Editing a minibinder against a peptidylprolyl isomerase

The target was a peptidylprolyl isomerase, an enzyme that interconverts cis and trans peptide bonds preceding proline. Its site combined aromatic and aliphatic side chains with polar loops and charged residues.

Target sequence: MFRTSITRIARFNQLTPSISTIRPFSQTVARMTIPSLPGLQVEVTQEGSGVETKRGDTIDVHYTGTLTDGKKFDSSRDRNSPLTFTVGSGQVIKGWDEGLLGMKVGEKRILTIAPALGYGARGVGGVIPPNATLIFDTELVAIK

Starting binder, 80 residues: MSEKEKILKKLEEDFESIDNPPGYLLIQKGMENRFDELLEKYKDKDEEFVEELRKIRRKFEEKFKKLGEEFEKLKKKENQ

This is the structural model for those sequences.
Amino acid sequence: MFRTSITRIARFNQLTPSISTIRPFSQTVARMTIPSLPGLQVEVTQEGSGVETKRGDTIDVHYTGTLTDGKKFDSSRDRNSPLTFTVGSGQVIKGWDEGLLGMKVGEKRILTIAPALGYGARGVGGVIPPNATLIFDTELVAIK
Amino acid sequence: MSEKEKILKKLEEDFESIDNPPGYLLIQKGMENRFDELLEKYKDKDEEFVEELRKIRRKFEEKFKKLGEEFEKLKKKENQ
């Protein structure tokens, strides 16, 4: 019953898989954050199927973008026309380029994007304020 | 094909693919970052190529201005 402490502290950041075999089912928190990219949180809200997106894929994505106060600033869904772009190639904001990799058709993700991975301190006049955190509700429609 | 020719071809392909007003915000920032990287990489190395990149950057800026104007028109209609 003793063995509490130091060994666990020394390995803390590498040992936290989401698994039921380590403790009772109190570990129900989904692994929604990608630890290797500070400032980007990814929550999978609907599973997809098939192959995963890779850097250089041309993909169709539906999205709704909101600010942290809930104000919508853009949506492809309002137009029933997804955005087509090449992922992982610098064609879009960094949070999208990284947050939409490994995604399957039909999968939905909520991306929470810190300013450094979005529009930064400059923002977009009249639309996105300086230093804005962005929330994108995304769906992968197709890999072309 | 040279590295510079590949860069120019990729930029032309990107330019031709951009035509959706709701998505322009995402693409505009990405392309701004890309041009900043390219201009920094080639400054003091190939001024002729840098000038060509600046000309292409201005074409993108004009396209984004037009898309931004279209986006604002669409937002006004949605509010009516």

Nothing here was made or assayed, so all structures and outcomes are computed. At the start, binder Leu26 in helix 2 nestled against target Tyr63, Val92, Ile93, Trp96 and Phe136.

The first candidate was Leu25→Val. Binder Leu25, in helix 2, had packed against target Tyr119 and Val124, its backbone hydrogen-bonding to Tyr119. The computed result was weaker binding. No reliable pose emerged, though valine's shorter, β-branched side chain may have suited the helix poorly.

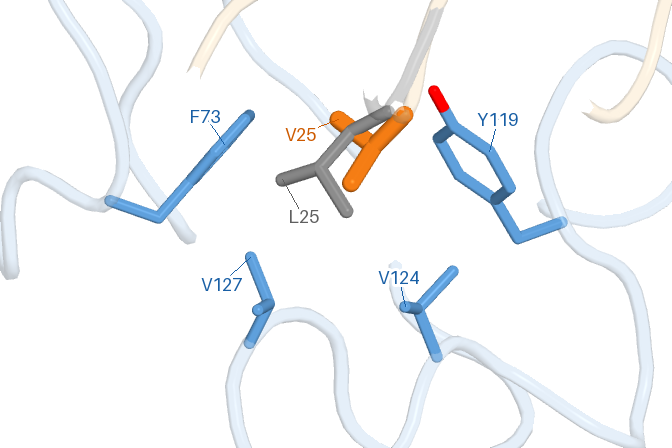
Leu25→Val near target Phe73, Tyr119, Val124 and Val127, with the old side chain gray, the new one orange and target residues blue. Each close-up shows one of several predicted models, with close polar atoms joined by dashes; some don't hold up in repeat predictions, and the text doesn't count them.

Pro22→Asp changed a binder loop residue that had rested on target Arg79 and hydrogen-bonded through its backbone to Tyr63. The swap was predicted to leave an about equally good binder. The pose shifted and Asp22 only grazed target Gly90. Binder Gly23 gained a backbone hydrogen bond to Gly90 and binder Phe71 met target Ser89 and Gln91, perhaps offsetting the losses.

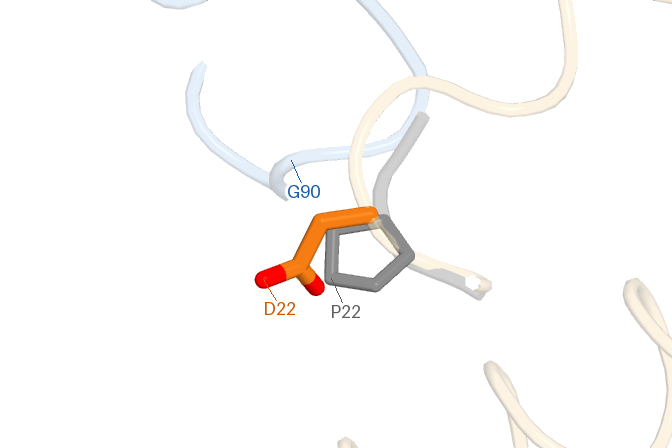
Pro22→Asp beside target Gly90, with the old binder laid onto the new pose.

Leu74→Glu replaced a helix 3 residue that had brushed target Arg79. Predicted binding became neither stronger nor weaker. Glu74 found no steady partner, and in a shifted pose binder Leu26 lost target Tyr63. Binder Gly23, Arg34 and Phe71 engaged target Gly90, Gly125 and Ser89, respectively, apparently an even trade.

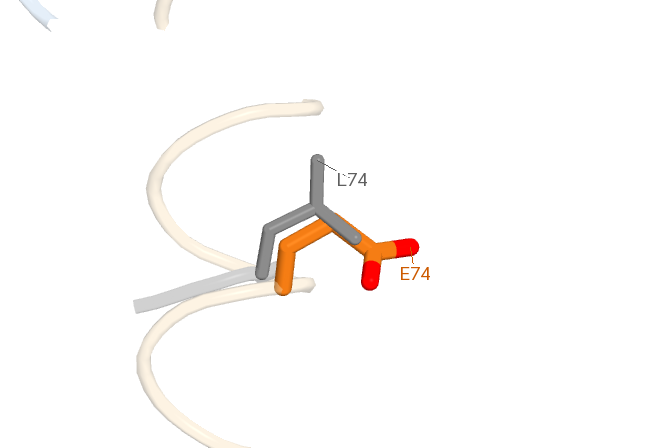
Leu74→Glu, with the old binder laid onto the new pose and no target residue close enough to draw.

Lys29→Arg altered a helix 2 side chain that had lain against target Ile93 and Tyr119. Grafting it onto the current lead left the modelled grip about unchanged. Arg29 held no lasting contact, suggesting that the lysine's packing was dispensable.

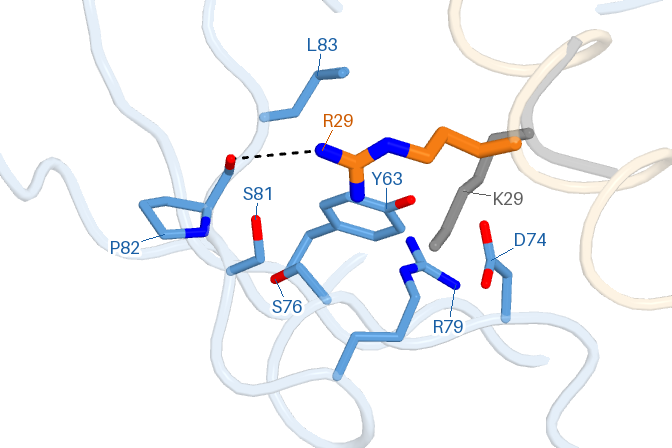
Lys29→Arg with target Tyr63, Asp74, Ser76, Arg79 and Leu83 among the residues drawn, and the old binder laid onto the new pose.

Lys59→Arg concerned a helix 3 residue with no steady target contact. Computed binding was tighter, and this candidate became the current lead. Arg59 also stayed clear of the target, so the contacts did not explain the gain.

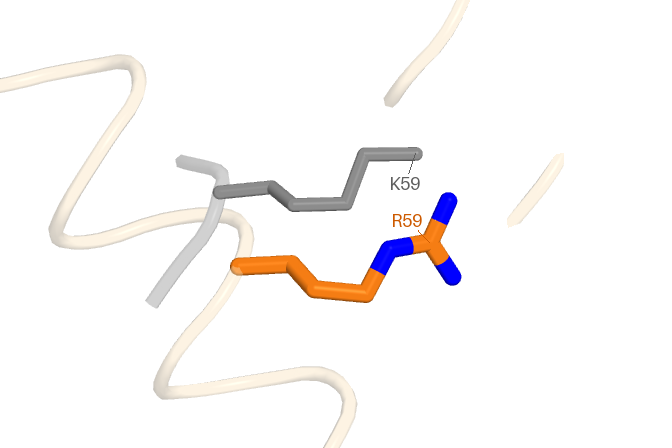
Lys59→Arg, with no target residue close enough to draw.

Ile27→Asn replaced a helix 2 residue that had skimmed target Gln91 and Val92. The swap was predicted to make a far stronger binder and was carried forward. Asn27 hydrogen-bonded to the Gln91 backbone, while binder Ile18 settled on Gln91 and binder Asn20 on target Leu83. The amide probably satisfied a backbone group that isoleucine could not.

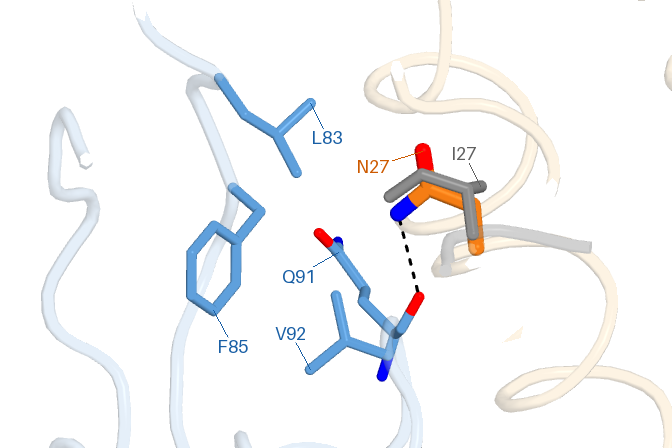
Ile27→Asn beside target Leu83, Phe85, Gln91 and Val92.

Asn33→Lys changed a helix 2 residue without a stable target partner. Its predicted effect was much weaker binding. No trustworthy pose was found. Repulsion from nearby target Lys94 was one possible cause.

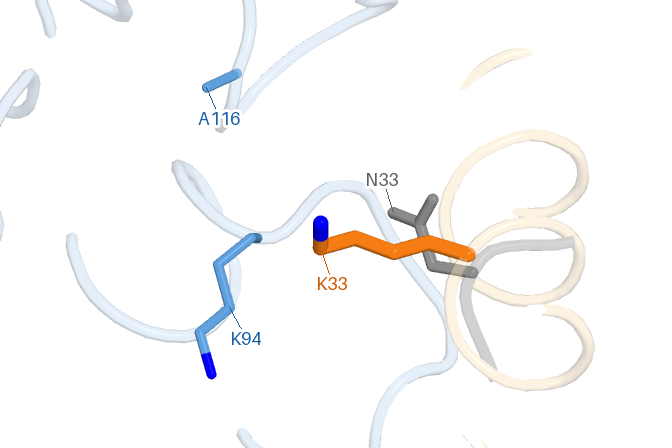
Asn33→Lys near target Lys94 and Ala116.

Phe71→Gln removed a helix 3 aromatic ring that had lightly touched target Arg79. It loosened the current lead's modelled grip. Gln71 only brushed target Asp74 and Arg79, and binder Asn20 lost target Leu83. The ring may have helped position the binder despite making little direct contact.

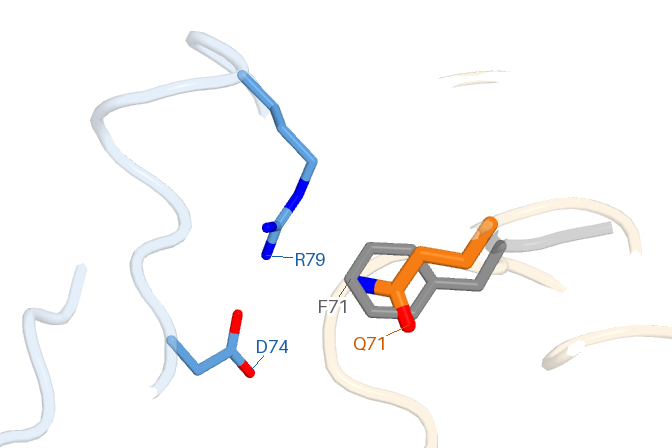
Phe71→Gln beside target Asp74 and Arg79.

Leu25→Ile returned to the leucine that packed on target Tyr119 and Val124. Computed binding was weaker. Ile25 kept that packing and the backbone hydrogen bond to Tyr119, so no lost contact accounted for the decline. Isoleucine shares valine's β-branch, which may have been the problem in both.

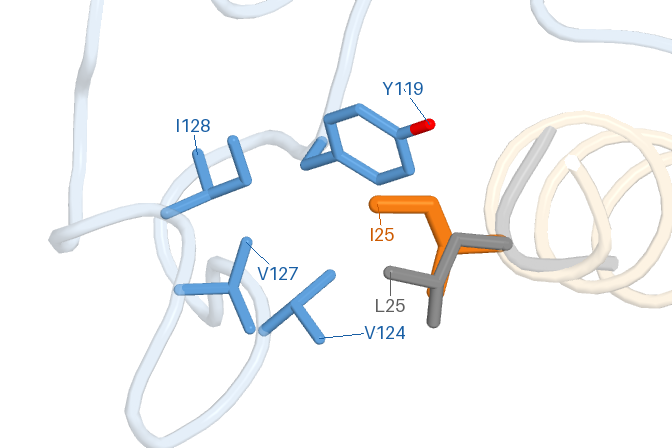
Leu25→Ile near target Tyr119, Val124, Val127 and Ile128.

Ser17→Ala removed a helix 1 hydroxyl that had hydrogen-bonded to target Gln91. The swap was expected to leave a far weaker binder. Ala17 made no steady contact, which pointed to the missing hydrogen bond as the cause.

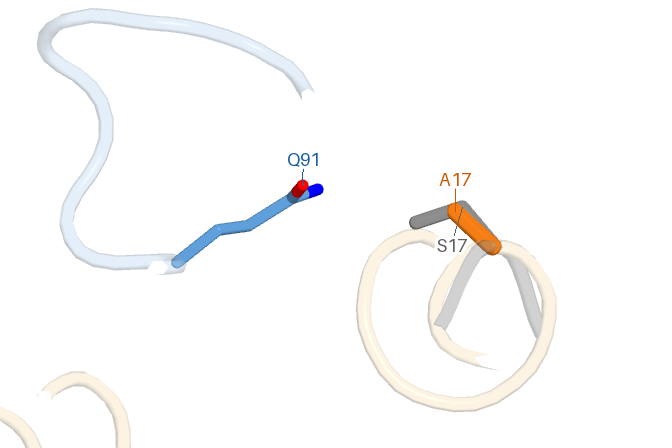
Ser17→Ala beside target Gln91.

Asp14→Arg reversed the charge of a helix 1 residue that had both hydrogen-bonded to and packed on target Gln91. Binding was predicted to become much weaker. The complex had no dependable pose. A long, positive side chain presumably could not replace a short hydrogen-bond acceptor.

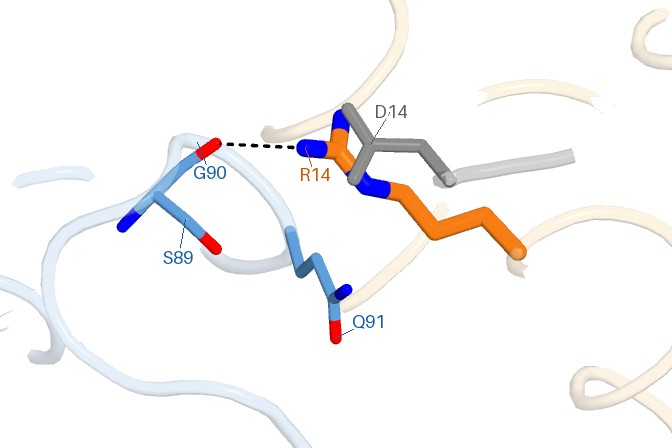
Asp14→Arg near target Ser89, Gly90 and Gln91.

Asp14→Lys put a flexible amine in place of the same aspartate facing target Gln91. It greatly loosened the predicted grip. Again no pose was convincing, consistent with a need for the carboxylate.

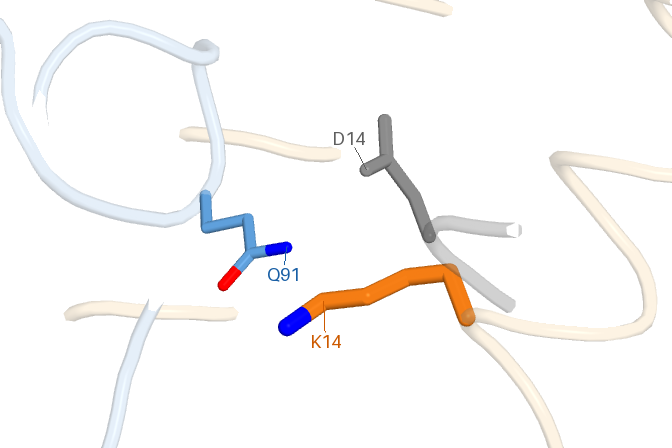
Asp14→Lys beside target Gln91.

Ile18→Tyr enlarged a binder loop residue that had packed on target Gln91. The computed outcome was far weaker binding. Tyr18 still lay on Gln91, but binder Ser17 lost its hydrogen bond there and binder Asn20 left target Leu83. The bulky ring probably displaced its neighbours.

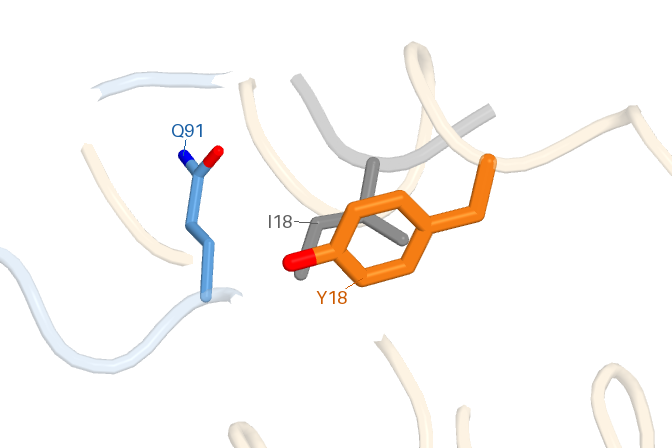
Ile18→Tyr beside target Gln91.

Ser17→Thr added a methyl group to the serine that hydrogen-bonded to target Gln91. The swap was predicted to give an about equally good binder, and the current lead kept serine. Thr17 preserved the bond. Together with the alanine result, this suggested that the hydroxyl was what mattered.

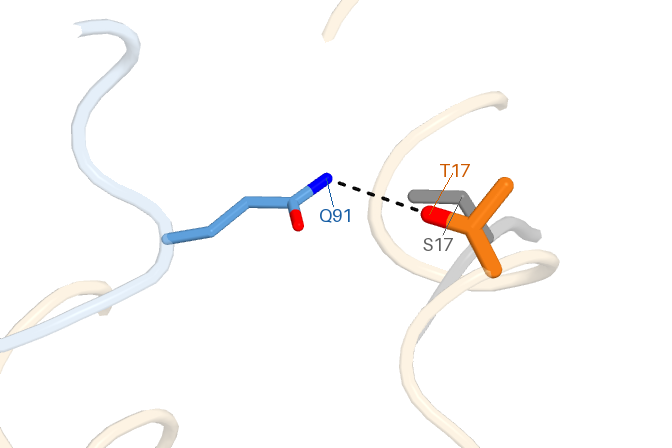
Ser17→Thr beside target Gln91.

Asp14→Asn kept the shape of the aspartate against target Gln91 but removed its charge. The expected effect was much weaker binding. Asn14 retained the hydrogen bond and packing, yet binder Ser17 and Ile18 both lost Gln91. With arginine and lysine also faring badly, the carboxylate appeared to organize this whole cluster.

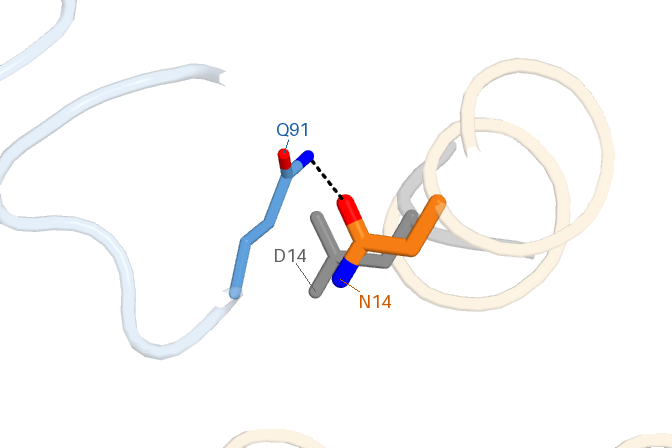
Asp14→Asn beside target Gln91.

Pro22→Thr revisited the loop proline, which in the current lead packed on target Arg79. It greatly improved the modelled grip and was kept. Thr22 hydrogen-bonded to Arg79, added backbone hydrogen bonds to target Tyr63 and Arg79, and packed on Ser76 and Arg79. Binder Leu25 and Phe71 gained packing on target Asp74. Against that, binder Asn20 lost target Leu83, binder Leu26 lost its backbone bond to target Tyr119, and binder Lys29 approached the like-charged target Arg122. Aspartate at position 22 had brought no gain in the starting design, so threonine's small, neutral, hydroxyl-bearing side chain probably counted for more than removing proline alone.

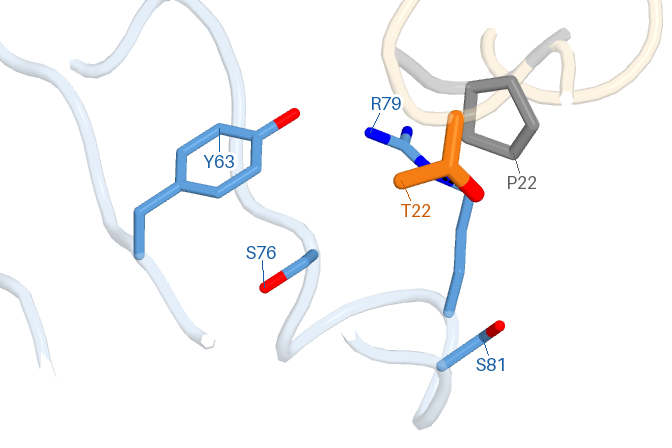
Pro22→Thr beside target Tyr63, Ser76, Arg79 and Ser81.

The best design carried Pro22→Thr/Ile27→Asn/Lys59→Arg. It had a confidently modelled interface and was predicted to bind far better than the start.

Final binder: MSEKEKILKKLEEDFESIDNPTGYLLNQKGMENRFDELLEKYKDKDEEFVEELRKIRRRFEEKFKKLGEEFEKLKKKENQ

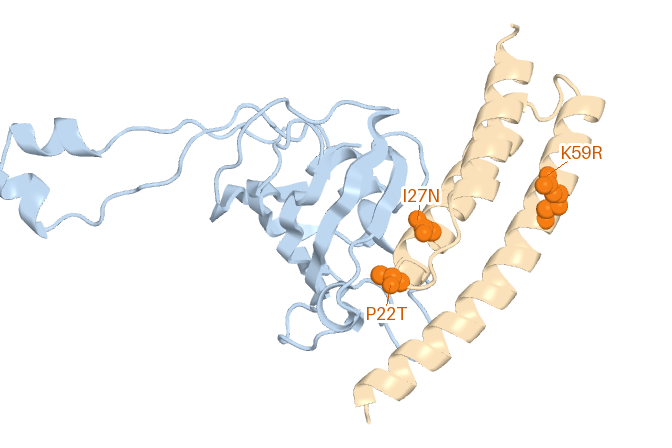
The final complex, with the target pale blue, the binder pale orange and side chains that differ from the start as orange spheres.

The predictions favored a hydrophobic anchor flanked by closely fitted polar groups. Binder Leu26, never edited, supplied the anchor against target Tyr63, Leu83, Val92, Ile93, Trp96 and Phe136. Beside it, position 25 preferred leucine near target Tyr119 and Val124. Target Gln91 called for aspartate at binder position 14, a small hydroxyl at 17, isoleucine over tyrosine at 18, and asparagine at 27 to bond with its backbone. Threonine at 22 suited target Tyr63, Ser76 and Arg79. Phenylalanine was favored over glutamine at 71, and arginine over lysine at 59 for no evident reason. Salt bridges from binder Glu32, Glu37 and Glu78 to target Arg122, Lys94 and Arg79, respectively, completed the model, though their value was untested.

The predictions argued against losing the negative charge at binder position 14 or the hydroxyl at 17, and against a bulky ring at 18, β-branching at 25 or lysine at 33.